The target, a bacterial transcriptional activator domain-containing protein from Acidobacteriota: MVAAILRQVVGRESESQADNALVSAFRSQIVRALGEGRWRFADHFCDKLLAEEPRNLEAWLLKGHLAWRHFHDTQAALNCFQRVVILGGFESSNEYVARARNSLAQLLEQLS

The starting design, a 64-residue minibinder: VFFLFFLSPKEIAKIYFELVDQMIEQFEEKKKEKGKDDDDDDEDELLELLSKIDNLYIFLVRNR

Predicted starting complex, target first:
Amino acid sequence: MVAAILRQVVGRESESQADNALVSAFRSQIVRALGEGRWRFADHFCDKLLAEEPRNLEAWLLKGHLAWRHFHDTQAALNCFQRVVILGGFESSNEYVARARNSLAQLLEQLS
Amino acid sequence: VFFLFFLSPKEIAKIYFELVDQMIEQFEEKKKEKGKDDDDDDEDELLELLSKIDNLYIFLVRNR
Repeated sequence: MVAAILRQVVGRESESQADNALVSAFRSQIVRALGEGRWRFADHFCDKLLAEEPRNLEAWLLKGHLAWRHFHDTQAALNCFQRVVILGGFESSNEYVARARNSLAQLLEQLS
Repeated sequence: VFFLFFLSPKEIAKIYFELVDQMIEQFEEKKKEKGKDDDDDDEDELLELLSKIDNLYIFLVRNR
């Protein structure tokens, strides 16, 4: 009983370290892709990062910005910015939430 | 593949980044030889290959 529980804890710790390594690698790839102007690659690696950290507000905000400014996909941009606000909380003072709300306001004004 | 299990996550990541860089370089060289610079189908193929490389990288890190 106790030994089995300890094995599960150790296994989870090892998996957590692997997940941190994956997140770090995909984040580095996002940064490089952005610096090289490879917008589709940045979006690809955001998807990989979000598969590991589904509540990563920065990644959702970036996907929204990519969709809006580089892919010209207004619906995708709206969906991403809405995800930031929903995940971060409507009353949050979080910087990413504030930027997503500002972007939503601009997009909705354009559509009106 | 077996000796990769002796490497740290950082060392595996370095190999992964080098593979991605080489793939992109070969793609860009092939694009220049064709004289085409706006073929989205070529980029679609590149992203598909990249996804396979990502899956291999995830597997290696998680099965250390």

The site is mostly helical. The target's Ala18, Leu22, Ala25, Phe26, Phe41 and Phe45 offer a nonpolar surface, accompanied by polar Gln29 and His44 and charged Asp19, Arg32, Arg38, Arg40, Lys48 and Glu52. The binder meets it with its second helix (including residues 9 to 28) and its third (including 43 to 62).

All structures and changes in binding here are computed, not measured. Each mutant carries replacements in the binder and is compared with the template, the best design up to that point.

The binder's Phe17 rests on the target's Ala25, Ser28 and Gln29, its Glu43 pairs with target Arg40, and its Leu50 lies against target Phe41, His44 and Phe45. Does a mutant with p.Phe17Leu, p.Glu43Asp and p.Leu50Tyr retain, exceed or fall short of the template's binding?

It is predicted to fall short, and has no reliable pose. A lost ring, a shortened acid or a crowded position 50 could each be responsible.

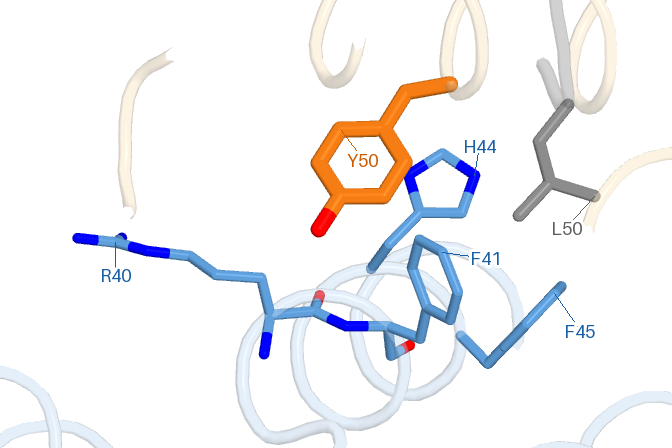
Close-up of p.Leu50Tyr by target Arg40, Phe41, His44 and Phe45, with the old side chain gray, the new one orange and target residues blue. Throughout, dashed lines are the polar contacts of just the one model drawn; the text goes by what most predictions agree on, which may be fewer bonds.

The binder's Val20 grazes target Gln29, its Glu43 pairs with target Arg40, and its Val61 contacts target Ala18 and Leu22. True or false: combining p.Val20Tyr, p.Glu43Asp and p.Val61Phe makes binding less tight?

True, by prediction, and the mutant cannot be placed with confidence. Two rings may overfill spaces that suit valine, though no replacement is isolated.

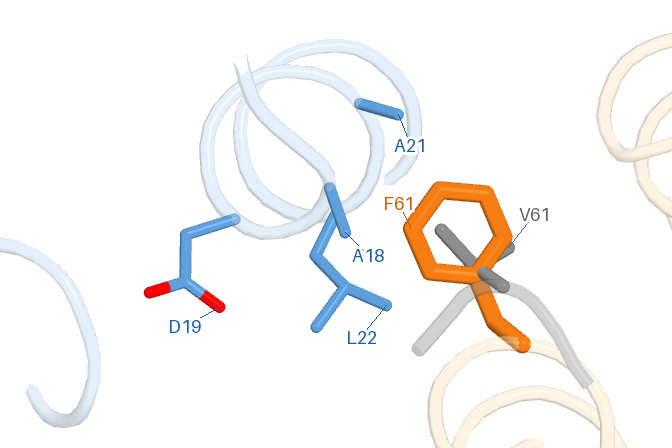
p.Val61Phe beside target Ala18, Asp19, Ala21 and Leu22.

Pro9, early in the binder's second helix, just brushes target Ala21. Would p.Pro9Lys help or hurt?

Neither, really, in the model. Lysine skims target Gln17, Ala18 and Ala21, none of which offers it an opposite charge. The template stays.

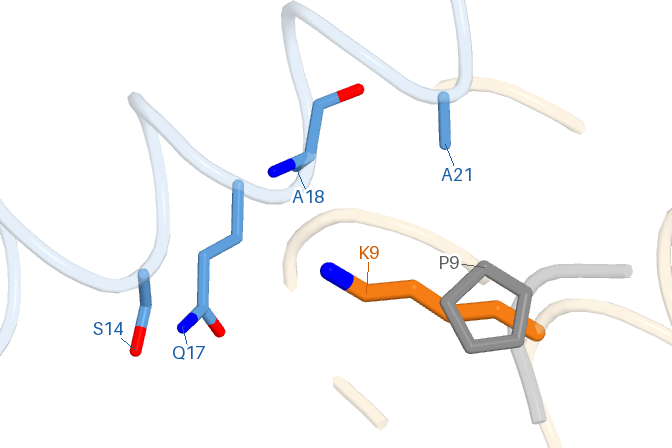
p.Pro9Lys near target Ser14, Gln17, Ala18 and Ala21.

The binder's Ser51 makes only slight contact with target His44 and Lys48. In which direction does p.Ser51Glu shift affinity?

Upward; predicted affinity rises. Glutamate lies against target His44 and forms a salt bridge with Lys48, while binder Met23 gains contact with target Phe41. Greater reach and a complementary charge probably explain the gain. This mutant becomes the template.

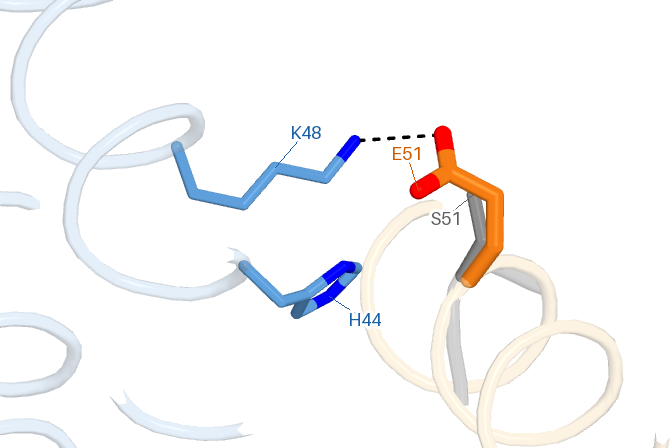
p.Ser51Glu with target His44 and Lys48.

The binder's Ile58 sits against target Leu22 and Phe26. Is p.Ile58Phe something I'd regret ordering?

Probably; predicted binding is far worse, with no trustworthy pose. Phenylalanine is also hydrophobic, so the likely trouble is a broad, rigid ring in a space that fits isoleucine.

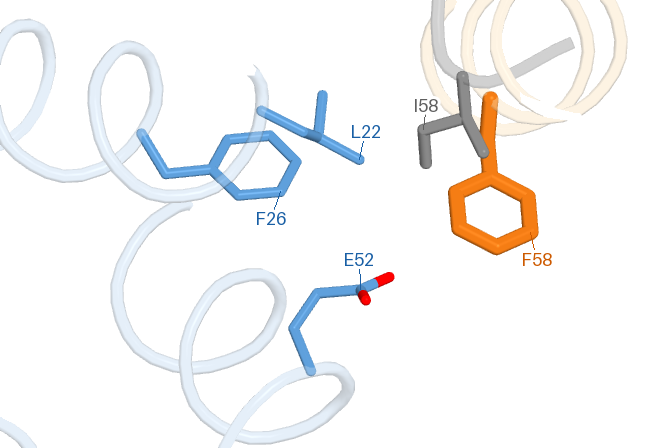
p.Ile58Phe among target Leu22, Phe26 and Glu52.

The binder's Tyr57 covers target Leu22, Ala25 and Phe26. Is it correct to say that p.Tyr57Phe outperforms the template?

Incorrect; the two are computed to be on par. Phenylalanine keeps all three contacts, suggesting that the hydroxyl adds little here. The template keeps tyrosine.

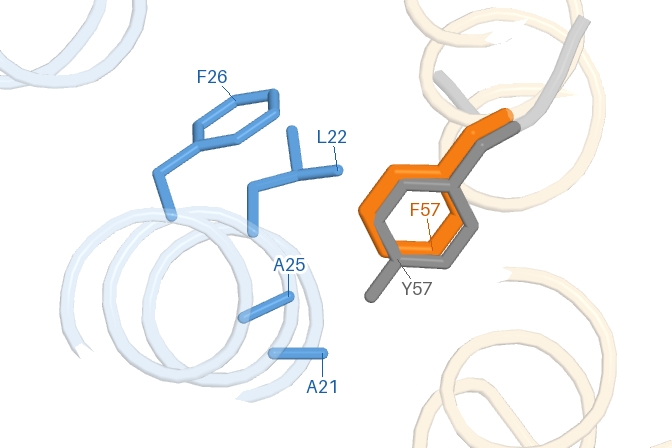
p.Tyr57Phe against target Ala21, Leu22, Ala25 and Phe26.

With that same tyrosine lying over target Leu22, Ala25 and Phe26, does p.Tyr57Met retain, exceed or fall short of the template's binding?

It falls far short in the prediction, and its placement is uncertain. Since phenylalanine serves and flexible methionine does not, this patch seems to need a flat aromatic face.

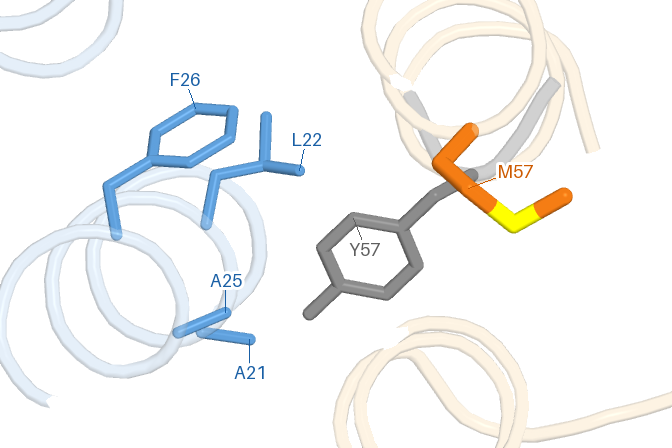
p.Tyr57Met against target Ala21, Leu22, Ala25 and Phe26.

The binder's Glu43 both leans on target Arg40 and forms a salt bridge with it. True or false: p.Glu43Leu binds less tightly than the template?

False; modelled binding is roughly equal. Leucine keeps contact with target Arg40 and also reaches Phe41, so nonpolar packing may offset the lost charge pair. Glutamate stays in the template.

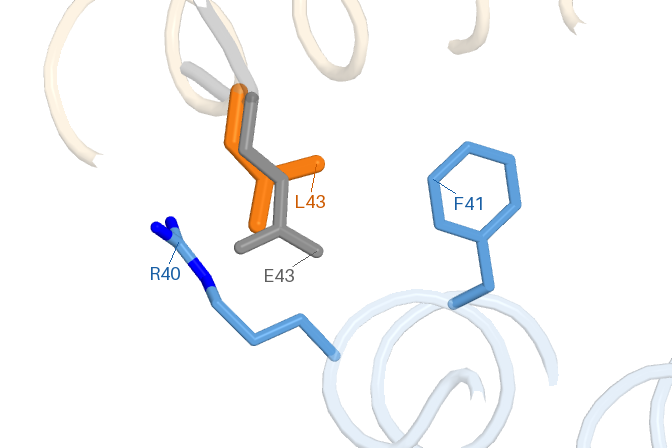
p.Glu43Leu next to target Arg40 and Phe41.

On the binder's second helix, Phe17 contacts target Ala25, Ser28 and Gln29, while the binder's Asp21 and Glu28 pair with target Arg32 and Arg38 respectively. Would p.Phe17Leu, p.Asp21Gln and p.Glu28Trp together help or hurt?

They are predicted to hurt badly, leaving no dependable pose. Removing both acids and a ring plausibly unseats this helix, but their shares of the loss cannot be separated.

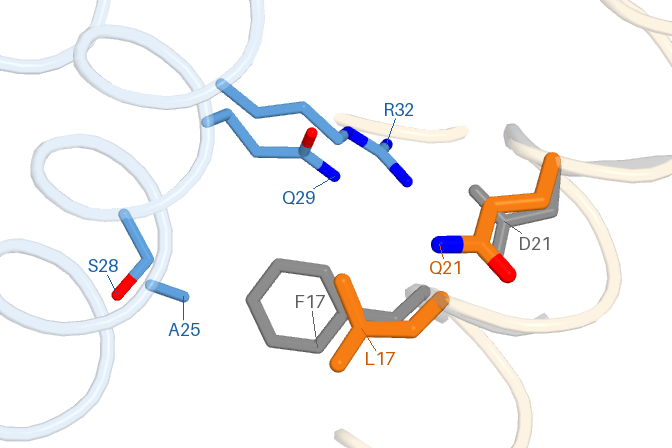
p.Phe17Leu and p.Asp21Gln laid onto the template's pose, with target Ala25, Ser28, Gln29 and Arg32.

Val61, toward the end of the binder's third helix, touches target Ala18 and Leu22. Which way does p.Val61Ala move affinity?

Sharply downward, by prediction, and no convincing pose emerges. Alanine probably leaves a gap where valine's two methyl groups meet the target.

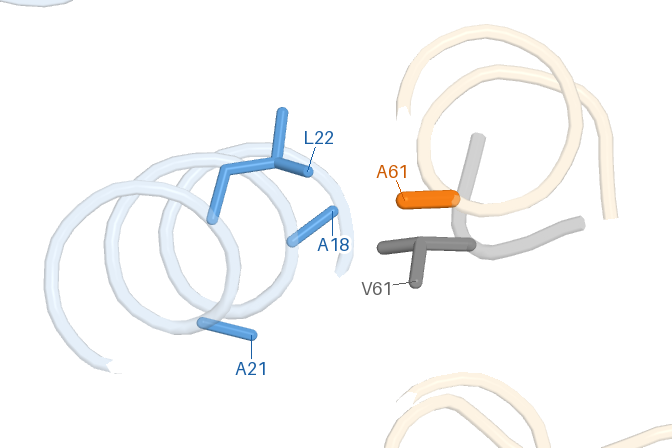
p.Val61Ala beside target Ala18, Ala21 and Leu22.

The binder's Asp54 hydrogen-bonds to target His44 and rests against Lys48. Would I regret ordering p.Asp54Ser?

No; predicted binding improves greatly, making this the new template. Serine keeps both contacts. Elsewhere, binder Asn55 gains a hydrogen bond to target Lys48, and binder Ile24 reaches target Arg38. The binder's Tyr16, Phe17 and Met23 lose contact with the target's Gln29, Ser28 and Phe41 respectively.

These shifts do not readily explain so large a gain. Perhaps serine supplies the hydrogen bond without the cost of burying a charge near the target's aromatic rings.

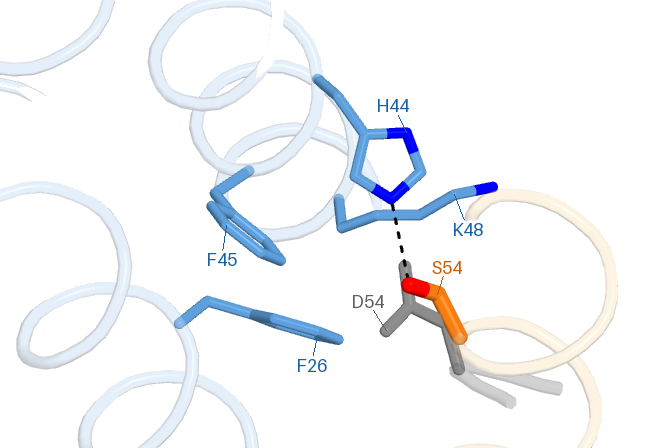
p.Asp54Ser among target Phe26, His44, Phe45 and Lys48.

The binder's Glu51 lies on target His44 and pairs with Lys48. Is it correct that p.Glu51Leu outperforms the template?

Incorrect; it is predicted to underperform severely and lacks a credible pose. The salt bridge is no longer possible, but the earlier serine manages without one, so a bulky nonpolar group beside these polar residues probably adds its own penalty.

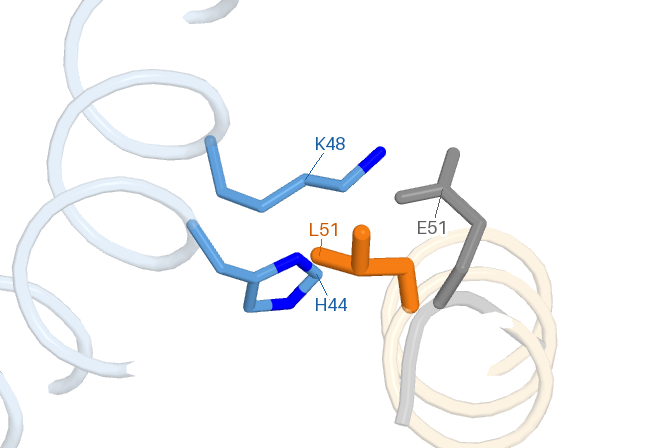
p.Glu51Leu laid onto the template's pose, with target His44 and Lys48.

The binder's Val20 now sits against target Phe45. Does p.Val20Leu retain, exceed or fall short of the template's binding?

It falls well short, a large computed loss with no settled pose. One extra carbon and different branching may be too much for a tight space, which would also fit the earlier mutant with tyrosine here.

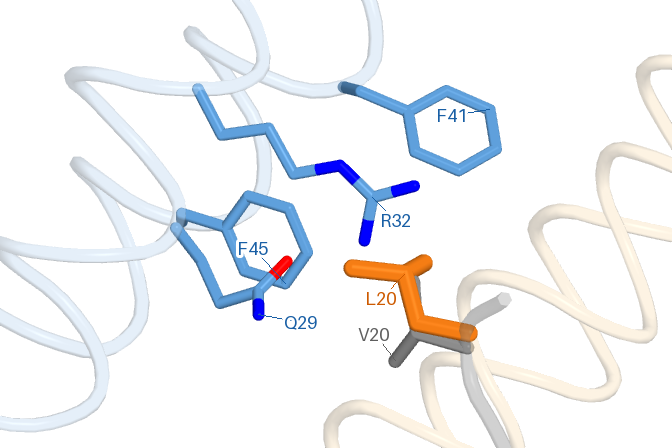
p.Val20Leu laid onto the template's pose, with target Gln29, Arg32, Phe41 and Phe45.

The binder's Pro9 grazes target Ala21, its Tyr16 contacts target Phe26, and its Leu46 contacts target Phe41. True or false: a mutant with p.Pro9Phe, p.Tyr16Phe and p.Leu46Ala binds less tightly than the template?

False; it is predicted to bind more tightly, and becomes the template. Binder Phe9 lies on target Gln17, Ala18 and Ala21, binder Phe16 spans target Ala25, Phe26, Gln29 and Phe45, and binder Ala46 still touches target Phe41. The binder's Phe17, Val20 and Met23 also pick up the target's Ser28, Gln29 and Phe41 respectively. Broader nonpolar packing is a likely reason, though no single replacement can take the credit.

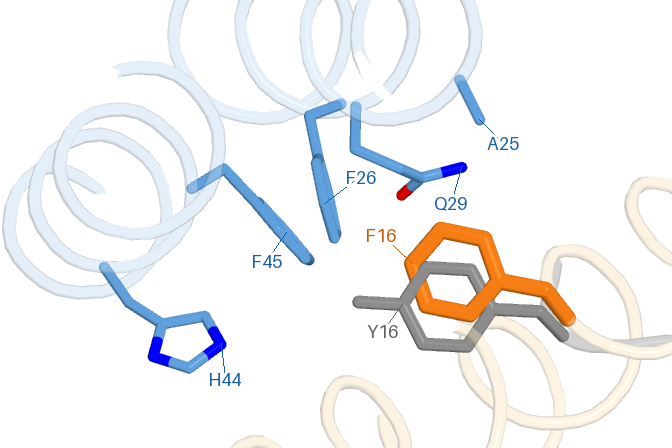
p.Tyr16Phe among target Ala25, Phe26, Gln29, His44 and Phe45.

The binder's Asp44 pairs with target Arg40. Its Tyr57 covers target Leu22, Ala25 and Phe26 and now hydrogen-bonds to the target's Ala21 backbone, while its Val61 meets target Ala18 and Leu22. Would p.Asp44Tyr, p.Tyr57Trp and p.Val61Ala together help or hurt?

They hurt predicted binding greatly, and the pose is unresolved. Alanine at 61 is already costly alone in an earlier template, so this says little about the other two replacements.

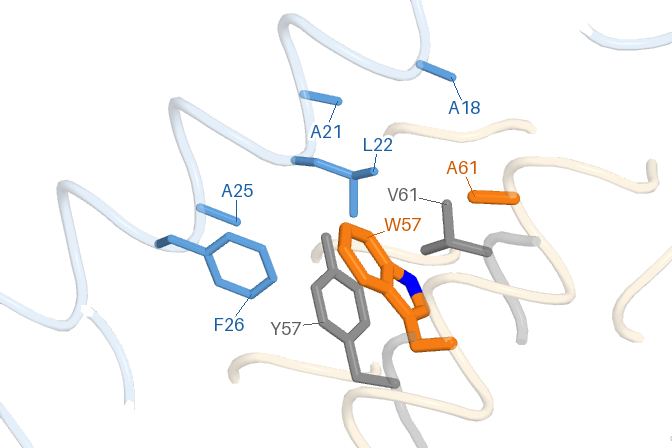
p.Tyr57Trp and p.Val61Ala with target Ala18, Ala21, Leu22, Ala25 and Phe26.

The binder's Ile24 nestles against target Arg38 and Phe41. In which direction does p.Ile24Ser shift affinity?

Downward; affinity is expected to drop. Serine makes only glancing contact with either residue, probably being too small and polar to cover the ring and the arginine's aliphatic stem.

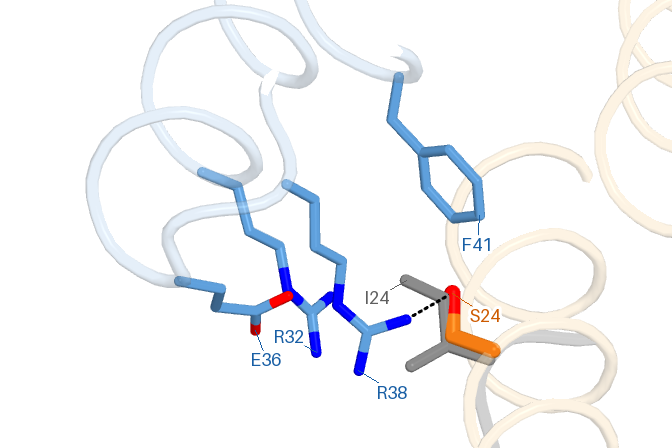
p.Ile24Ser near target Arg32, Glu36, Arg38 and Phe41.

The best design overall carries p.Pro9Phe, p.Tyr16Phe, p.Leu46Ala, p.Ser51Glu and p.Asp54Ser. It has a confidently modelled interface and is predicted to bind far better than the start.

Its sequence: VFFLFFLSFKEIAKIFFELVDQMIEQFEEKKKEKGKDDDDDDEDEALELLEKISNLYIFLVRNR

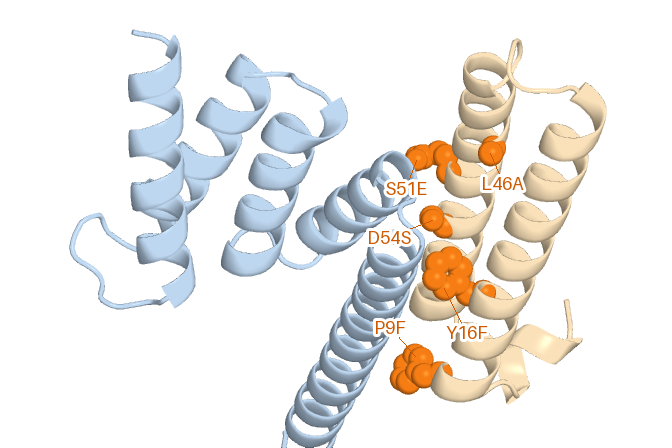
The whole final complex, with the target pale blue, the binder pale orange and side chains that differ from the start as orange spheres.

Against this target, the predictions favor closely fitted hydrophobic side chains. These are tyrosine or phenylalanine at binder position 57 and isoleucine at 58 over the target's Leu22 and Phe26 patch, valine at 61 by target Ala18, valine at 20 by target Phe45, and isoleucine at 24 by target Phe41. Phenylalanines at 9 and 16 with alanine at 46 are supported only as a set, and the binder's Phe17 and Leu50 supply packing that is never tested alone.

Facing target His44 and Lys48, the predictions favor a small, neutral hydrogen-bonding residue at binder position 54 and an acid at 51. The binder's Asp21, Glu28 and Asp44 pair with the target's arginines, and its Arg62 with target Asp19 and Glu52, although their separate worth is unknown. Position 43 accepts leucine as well as glutamate.

The binder replacements to avoid, by these predictions, are those that enlarge 20 or 58, shrink 24 or 61, remove the ring at 57, or put a bulky nonpolar side chain at 51.